# Binder Side-Chain Substitutions at a Mixed Helix and Strand Surface

The target is a putative pterin-4-alpha-carbinolamine dehydratase from *Leptonema illini*, and the binder is a nanobody. The site poses a mixed chemical problem. One target helix offers small and nonpolar residues (Ala92, Ala93, Leu94, Leu96, Val97) beside the charged Arg86 and Glu90. Next to it, a strand presents Glu29, Phe30 and Arg31, and a loop adds His17 and Gly18. A binder must bury the greasy part while answering the charges around it.

Every structure here is modelled, and every effect on binding is a computed judgement of the interface, not a measurement. Residues are numbered sequentially along each chain.

Target sequence: MKALTDSEIRAALTDLHGWRYEGGRLRAEFRFSDFAQAFGFMAHCAIHAEHLDHHPDWRNVYNRVEVELYTHDADSVTSRDLHLARLMSEAAALSLVHT

Starting nanobody sequence: QVQLQESGGGLVQAGDSLRLSCAASGRTISSVLMGWFRQAPGKEREFVAASGLYPRYGDSVKGRFTISRNNAKNTVYLQMNSLKPEDTAVYYCVAVELVAVDSGGFLEPKAYWGQGTQVTVSS

The predicted pose of the binder on its target:
């Protein structure tokens, strides 16, 4: 579990539209059509998080989900955070096509 | 903006294979979820496949169809094996991107659809 360099993280972010690297954390905010879709997104992500044994710090208000990813042991961003971020972005996209 | 063009449809016999292609333009597909839907006459549009880290398939096509992509050619494919008359439909390519929709920077999914390609499977 190695912390990635800033340049490694920013290179990876070119493929993660809308994710930001701030204060040693990856952050993104998602909005859906209603609460059910936001919760379905979170449930989908929870399955990924459990399989990876890597869990987001996140909050949900109605149709919005705000996400922060980091690796606690590294106190920074690792490849595990980037992998989960990609899965979360895909889950958000799937909410439109796999309902 | 993403523009999608499907190709490879046609008339085949039951048991045959076909490979559909979907060429994308306007942006690269490396950061976009790509997928396929189909619509038979008089029926609702049905999910077929979605590409990603873990490809997903509709129950009626699982094990017979395979989605793949070539990012260098900006193209996604649907390999359809063991075709059946009930696979007869117009097949649509879809691209879903995440876009910031207000000044707060919240990401919402937005879908773009191709024009469709006809697949007809005779018995």
């Amino acid at each position: 579990m190695k912390a990635l360099t800033d340049s490694e993280i920013r290179a990876a972010l070119t493929d993660l539209h809308g994710w930001r690297y701030e204060g040693g954390r990856l952050r993104a905010e998602f909005r859906f059509s209603d609460f059910a879709q936001a919760f379905g997104f979170m449930a989908h992500c929870a399955i990924h998080a459990e399989h990876l044994d890597h869990h987001p710090d996140w909050r949900n208000v109605y149709n919005r989900v705000e996400v922060e990813l980091y690796t606690h042991d590294a106190d920074s961003v690792t490849s595990r955070d980037l992998h989960l971020a990609r899965l979360m972005s895909e889950a958000a996209a799937l909410s439109l096509v796999h309902t | 903006q993403v523009q999608l063009q499907e190709s490879g449809g046609g008339l085949v016999q039951a048991g045959d294979s076909l490979r559909l292609s979907c060429a994308a333009s306007g942006r690269t597909i490396s950061s976009v979820l790509m997928g396929w839907f189909r619509q038979a006459p008089g029926k609702e549009r049905e999910f077929v496949a979605a590409s990603g880290l873990y490809p997903r398939y509709g129950d009626s096509v699982k094990g017979r169809f395979t989605i793949s992509r070539n990012n260098a050619k900006n193209t996604v494919y649907l390999q359809m094996n063991s075709l059946k008359p009930e696979d007869t439909a117009v097949y649509y390519c879809v691209a879903v991107e995440l876009v910031a929709v207000d000044s707060g920077g919240f990401l919402e999914p937005k879908a773009y659809w191709g024009q469709g390609t006809q697949v007809t499977v005779s018995s």

In the starting model, binder Leu33 (CDR1) and Val96 and Leu98 (CDR3) cover the target helix. CDR2 lies near Arg86, Leu87 and Glu90, while Leu107 and Glu108 of CDR3 run along the target strand.

## G52L, Y54N, R56Y and L107V

This mutant combines three CDR2 substitutions, G52L, Y54N and R56Y, with L107V in CDR3. Looking at the four together, the predicted binding verdict is favorable, and all are carried into the working design. Gly52 hardly reaches target Glu90, whereas Leu52 packs against it. Tyr54 packs on His48 and Leu87; Asn54 instead hydrogen-bonds to Glu90 through both backbone and side chain. Arg56 hydrogen-bonds to His44 and packs on Leu94, while Tyr56 packs on both and hydrogen-bonds to Glu90. Val107 keeps the backbone pairing with Glu29 and Arg31 and the contact with Phe30, but loses Gly18. The added polar contacts with the Glu90 carboxylate plausibly help, though the substitutions are not tested separately.

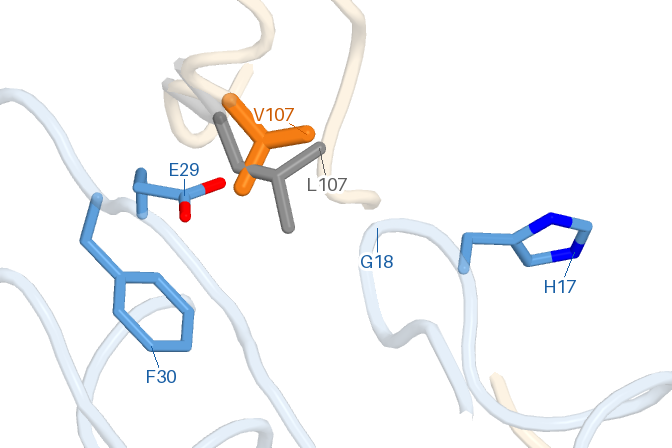
Binder substitution L107V near target His17, Gly18, Glu29 and Phe30, with the old side chain in gray, the new one in orange and target residues in blue. These views use one predicted model apiece and draw its polar contacts as dashes; the text goes by what most predictions agree on, which may be fewer bonds.

## A100P and F106V

Both substitutions, A100P and F106V, lie in CDR3. What this mutant does to binding, relative to the working design, is improve it, according to the model, and both changes are kept. Neither Ala100 nor Pro100 makes a steady contact with the target. Phe106 spreads over Glu29, Phe30, Arg31, Arg64 and Glu66, but Val106 retains only Glu29. Val107 regains Gly18. The contacts do not explain the gain, since the smaller side chain touches less of the target.

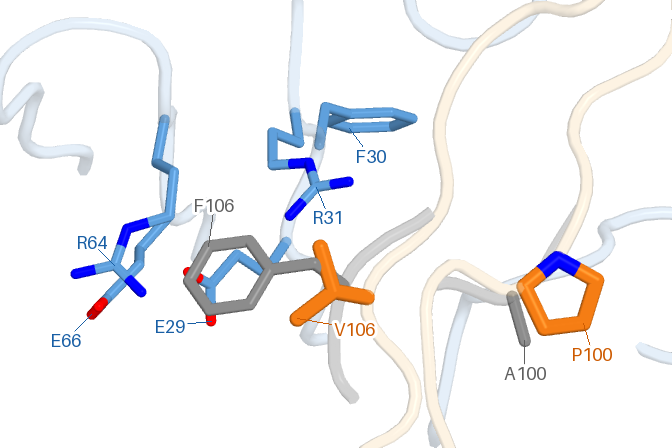
Binder substitutions F106V and A100P, with target Glu29, Phe30, Arg31, Arg64 and Glu66.

## L52T, N54Q, Y56G and G105Q

Here L52T, N54Q and Y56G alter CDR2, and G105Q alters CDR3. Once this mutant is adopted, the binder is expected to hold the target more loosely, so the working design stands. Thr52 still packs on Glu90 and adds Leu94. Gln54 loses Asn54's hydrogen bonds to Glu90, and Gly56 loses all of Tyr56's contacts with His44, Glu90 and Leu94. Gln105 packs on Arg20, and binder Asp102 forms salt bridges with Arg31 and Arg64, yet these gains do not compensate. A likely contributor is glycine's lack of a side chain to replace the tyrosine ring.

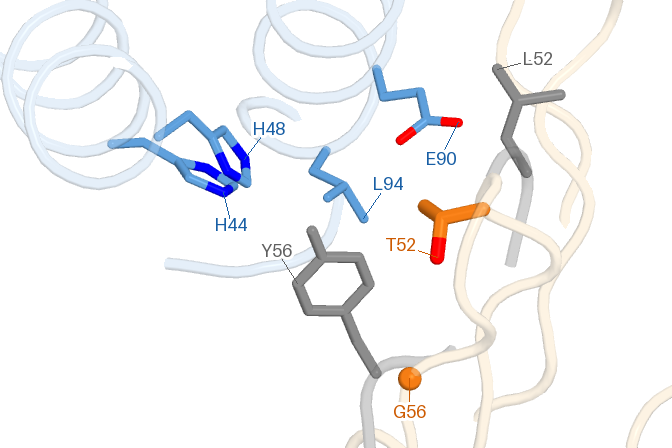
Binder substitutions Y56G and L52T, with target His44, His48, Glu90 and Leu94.

## P109L and A111L

Substitutions P109L and A111L fall near the end of CDR3. Looking at the pair, the predicted binding verdict is strongly unfavorable, and neither is retained. In the working design, Pro109 packs on target Ala92 and Leu96, and Ala111 only grazes Leu96. The model does not place the mutant reliably, so its new contacts cannot be read. One inference is that the bulkier leucine at 111 crowds a spot where alanine just fits.

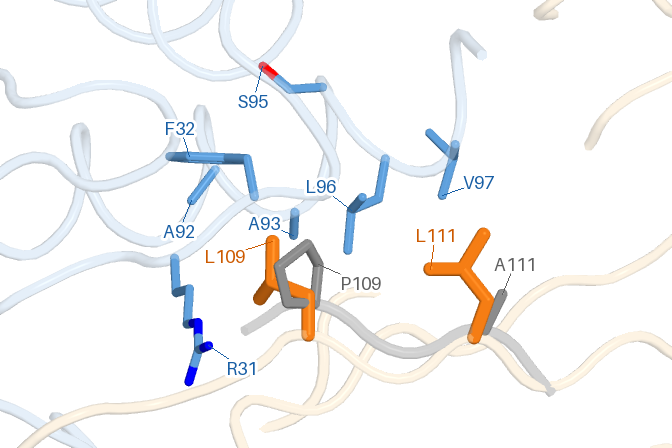
Binder substitutions P109L and A111L, with target Arg31, Phe32, Ala92, Ala93, Ser95, Leu96 and Val97.

## L53D and G105H

This mutant pairs L53D in CDR2 with G105H in CDR3. What it does to binding, relative to the working design, is essentially nothing in the prediction, and the working design is left unchanged. Leu53 packs on Arg86, Leu87 and Glu90. Asp53 exchanges that packing for a salt bridge with Arg86, while the backbone hydrogen bond to Glu90 persists. His105 packs on Arg20, where Gly105 barely meets Gly18 and Glu29, and Val107 loses Gly18. The attraction between Asp53 and Arg86 may offset the lost nonpolar packing.

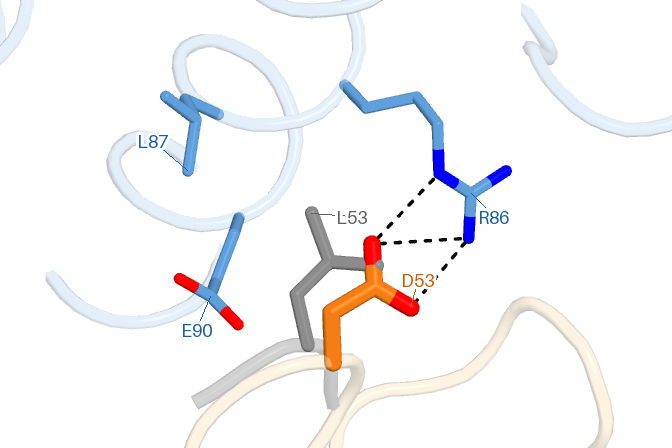
Binder substitution L53D, with target Arg86, Leu87 and Glu90.

## L98T and A111F

L98T and A111F both change CDR3. Once they are adopted, the binder is predicted to bind the target much more loosely, and they are set aside. Leu98 packs on target Phe30, Ser89 and Ala92, and Ala111 lies at the margin of Leu96. No trustworthy placement emerges for the mutant, so the fate of these contacts is unknown. Threonine is smaller and more polar than leucine, which probably suits this largely nonpolar pocket less well, but the effect of A111F cannot be separated from it.

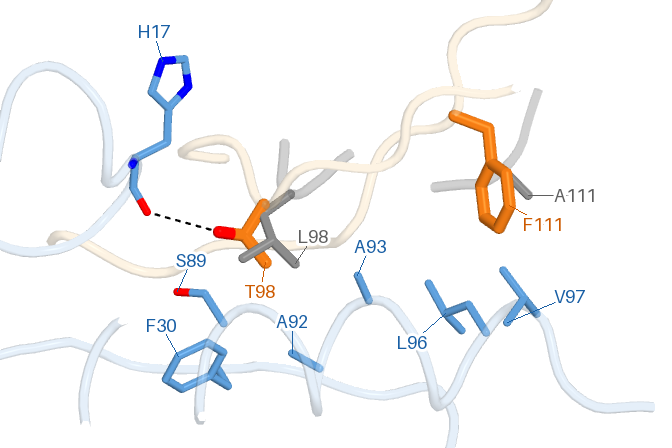
Binder substitutions L98T and A111F, with target His17, Phe30, Ser89, Ala92, Ala93, Leu96 and Val97.

## L52F and Y56L

The substitutions L52F and Y56L both sit in CDR2. Looking at them together, the modelled binding verdict is markedly unfavorable, and the working design keeps Leu52 and Tyr56. Phe52 packs on Ser89 as well as Glu90. Leu56, however, gives up His44, Glu90 and Leu94 for His98, and Asn54 loses its side-chain hydrogen bond to Glu90. A leucine side chain cannot hydrogen-bond, which may be why Tyr56 is poorly replaced here.

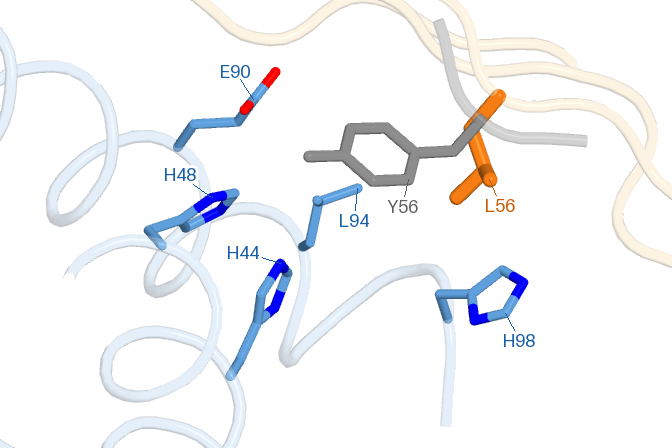
Binder substitution Y56L, with target His44, His48, Glu90, Leu94 and His98.

## L53I, N54Y, V107A and P109Y

This mutant carries L53I and N54Y in CDR2, and V107A and P109Y in CDR3. What it does to binding, relative to the working design, is reduce it greatly, by the model's estimate, and none of the four is kept. The positions affected are Leu53 on Arg86, Leu87 and Glu90; Asn54 on Glu90; Val107 on Gly18 and Phe30; and Pro109 on Ala92 and Leu96. The complex is not modelled dependably, so no single loss can be named. Tyrosine's bulk beside Ala92 is one possible cause.

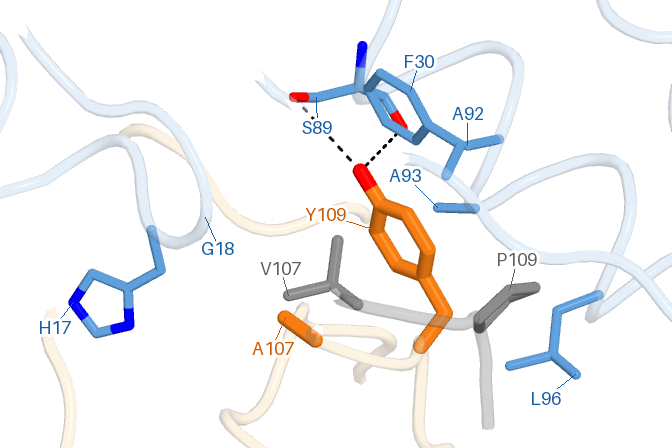
Binder substitutions P109Y and V107A, with target His17, Gly18, Phe30, Ser89, Ala92, Ala93 and Leu96.

## L33D and V96G

L33D changes CDR1 and V96G changes CDR3. Once both are adopted, the binder is predicted to bind far more loosely, and the working design retains Leu33 and Val96. Leu33 packs on target Ala93 and Leu94, and Val96 also packs on Ala93. The mutant's position on the target is too uncertain to interpret. The simplest inference is that a charged aspartate is costly against such nonpolar residues, although losing the valine side chain may contribute.

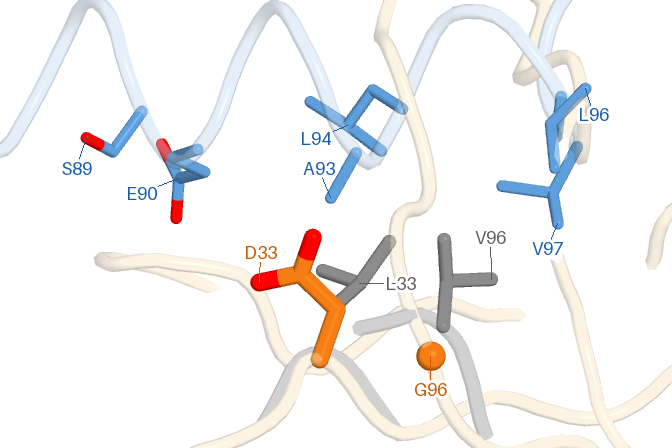
Binder substitutions L33D and V96G laid onto the earlier design's pose, with target Ser89, Glu90, Ala93, Leu94, Leu96 and Val97.

## L53H and V101R

The substitutions are L53H in CDR2 and V101R in CDR3. Looking at this mutant, the expected binding verdict is unfavorable, and the working design does not change. His53 keeps Arg86, Glu90 and the backbone hydrogen bond to Glu90, but loses Leu87. Val101 packs on target Arg31; Arg101 instead brings a second positive charge close to it. Val107 also loses Gly18. Repulsion between the two arginines probably contributes.

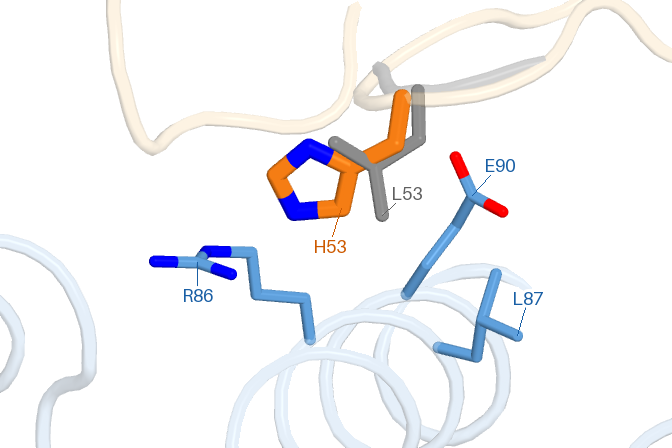
Binder substitution L53H, with target Arg86, Leu87 and Glu90.

## S31G and L53V

S31G lies in CDR1 and L53V in CDR2. What this mutant does to binding, relative to the working design, is improve it, in the prediction, and both substitutions are carried forward. Residue 31 only skims target Asp15 and His17, before and after. Val53 preserves Leu53's packing on Arg86, Leu87 and Glu90 and its backbone hydrogen bond to Glu90. Elsewhere, Ser30 gains a hydrogen bond to Asp15, Leu52 gains a backbone hydrogen bond to Glu90, and Val96 reaches Val97, while Asn54 keeps only its backbone bond to Glu90. These gains may account for the improvement, but neither substitution can be credited alone.

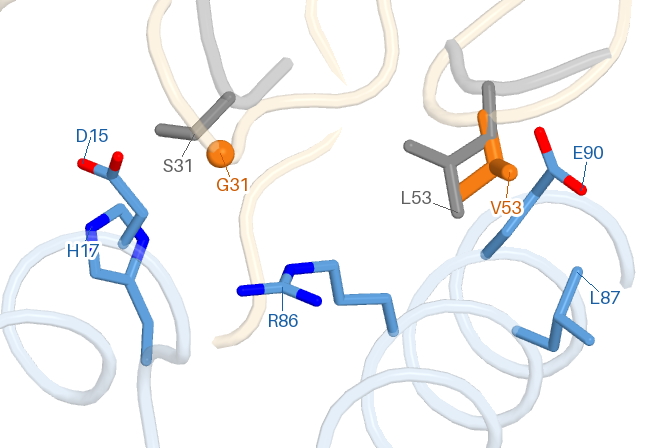
Binder substitutions L53V and S31G, with target Asp15, His17, Arg86, Leu87 and Glu90.

## R27Y and L33S

Both R27Y and L33S belong to CDR1. Once they are adopted, the binder is predicted to bind the target more loosely, and the working design remains in place. Residue 27 has no steady contact in either form. Leu33 packs on Ala93 and Leu94, but Ser33 scarcely meets Ala93. Nearby, Val96 loses Val97 and Leu98 loses Ala92, despite a new hydrogen bond from Glu97 to His17. Serine is probably too small and polar to fill leucine's place.

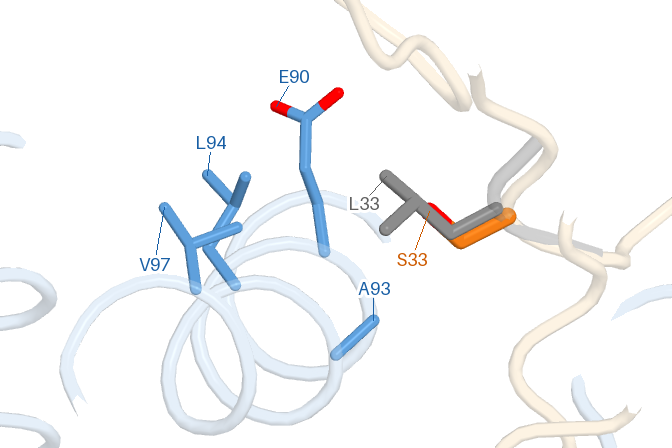
Binder substitution L33S, with target Glu90, Ala93, Leu94 and Val97.

## V107I and E108D

V107I and E108D are neighbors in CDR3. Looking at the pair, the computed binding verdict is unfavorable, and Val107 and Glu108 stay. Ile107 reproduces valine's contacts with Gly18 and Phe30 and the backbone pairing with Glu29 and Arg31. Asp108 keeps the salt bridge with Arg31 but no longer packs on it. Tyr56 also loses His44, and Val101 loses Arg31. Aspartate's shorter side chain may explain the weaker hold on Arg31.

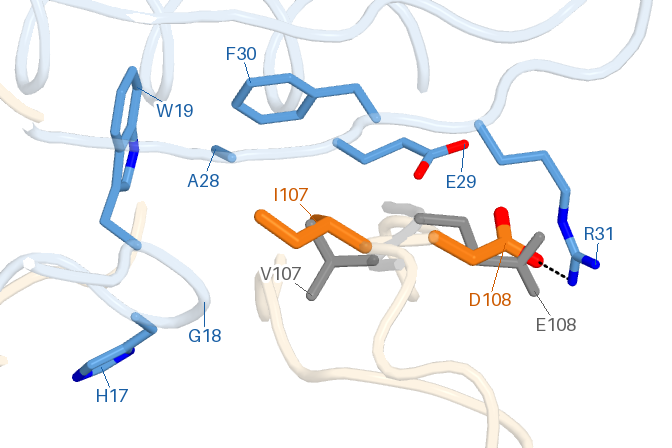
Binder substitutions V107I and E108D, with target His17, Gly18, Trp19, Ala28, Glu29, Phe30 and Arg31.

## L33P and L98Q

This mutant joins L33P in CDR1 to L98Q in CDR3. What it does to binding, relative to the working design, is reduce it severely, as modelled, and both leucines are retained. Leu33 packs on Ala93 and Leu94, and Leu98 on Ser89 and Ala92. The mutant complex has no dependable geometry, so its contacts remain unknown. Replacing two leucines at once plausibly strips nonpolar cover from the helix.

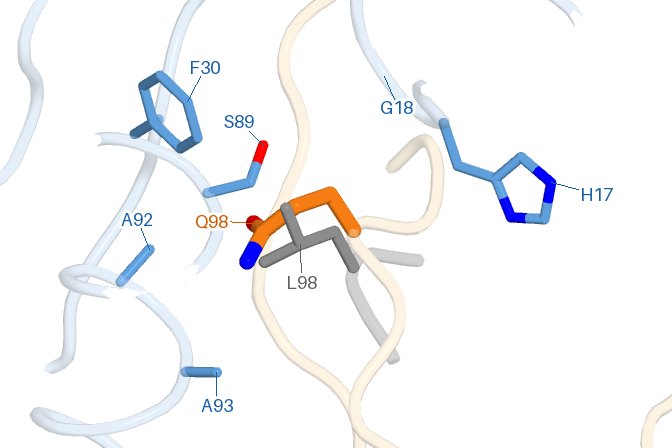
Binder substitution L98Q, with target His17, Gly18, Phe30, Ser89, Ala92 and Ala93.

## N54Y and L98A

N54Y is in CDR2 and L98A in CDR3. Once both are adopted, the binder is expected to bind more loosely, and the working design is unaltered. Tyr54 adds packing on Leu87 and keeps the backbone hydrogen bond to Glu90. Ala98 touches His17 but gives up Ser89 and Ala92, and Val96 loses Val97. The likeliest reason is that alanine is too small to cover what leucine covers.

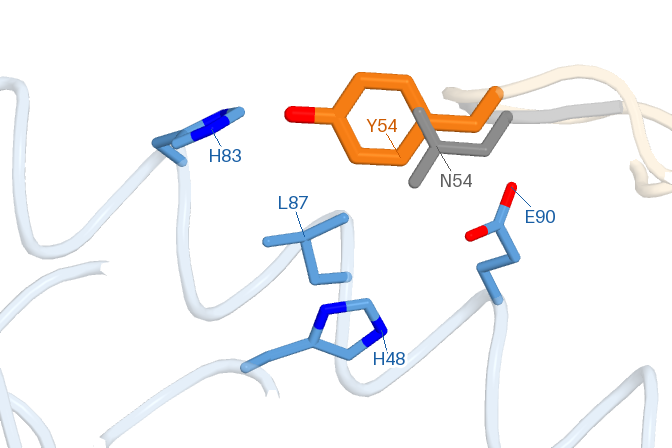
Binder substitution N54Y, with target His48, His83, Leu87 and Glu90.

## L52F and L98Q

L52F alters CDR2 and L98Q alters CDR3. Looking at this mutant, the predicted binding verdict is unfavorable, and neither substitution is adopted. Phe52 packs on Arg86 and Glu90 and keeps the backbone hydrogen bond to Glu90, but loses Ser89. Gln98 moves from Ser89 and Ala92 to Phe30, and Val96 loses Val97. A polar glutamine is probably a poor match for the nonpolar surface around Ala92.

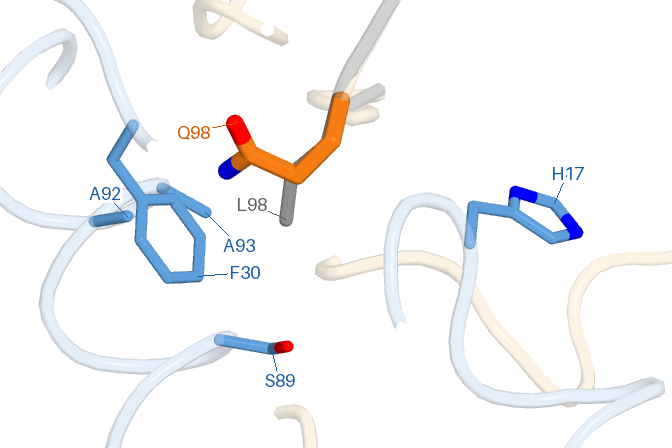
Binder substitution L98Q, with target His17, Phe30, Ser89, Ala92 and Ala93.

## The best design overall

The best design is the working design left by S31G and L53V. It also carries G52L, Y54N, R56Y, A100P, F106V and L107V, and is predicted to bind far better than the starting nanobody.

Best nanobody sequence: QVQLQESGGGLVQAGDSLRLSCAASGRTISGVLMGWFRQAPGKEREFVAASLVNPYYGDSVKGRFTISRNNAKNTVYLQMNSLKPEDTAVYYCVAVELVPVDSGGVVEPKAYWGQGTQVTVSS

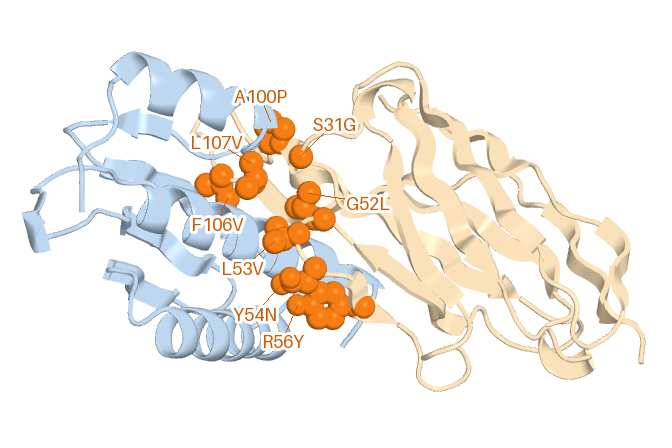
The whole final complex, with the target in pale blue, the binder in pale orange and the side chains that differ from the start shown as orange spheres.

## What this target wants from a binder

The predictions favor a nonpolar core against the target helix. Leucine at binder positions 33 and 98 serves Ala93, Leu94, Ser89 and Ala92, and every mutant that replaces either one is predicted to be worse, whether the newcomer is polar, charged or merely smaller. Because each carries a second substitution, the size of either leucine's contribution is uncertain. Val96 belongs to the same core, though its one replacement, glycine, is tested only alongside L33D.

Around Glu90, the predictions favor Tyr56, which combines an aromatic ring with hydrogen bonding; glycine and leucine both appear in weaker mutants. Leu52 and Asn54 belong to the best design, but their replacements are always tested in company. Position 53 is more tolerant: valine sits in the best design, and aspartate, facing Arg86, appears in a mutant predicted to be neutral.

Along the strand, Val107 supports the backbone pairing, and Glu108 both packs on and pairs with Arg31. Positive charge near Arg31 is best avoided. Compact residues seem to suit the end of CDR3: proline at 109 and alanine at 111 are favored over the larger side chains tried, again only in combination. Finally, more contact is not always better, since the mutant containing F106V is predicted to improve binding while touching less of the target.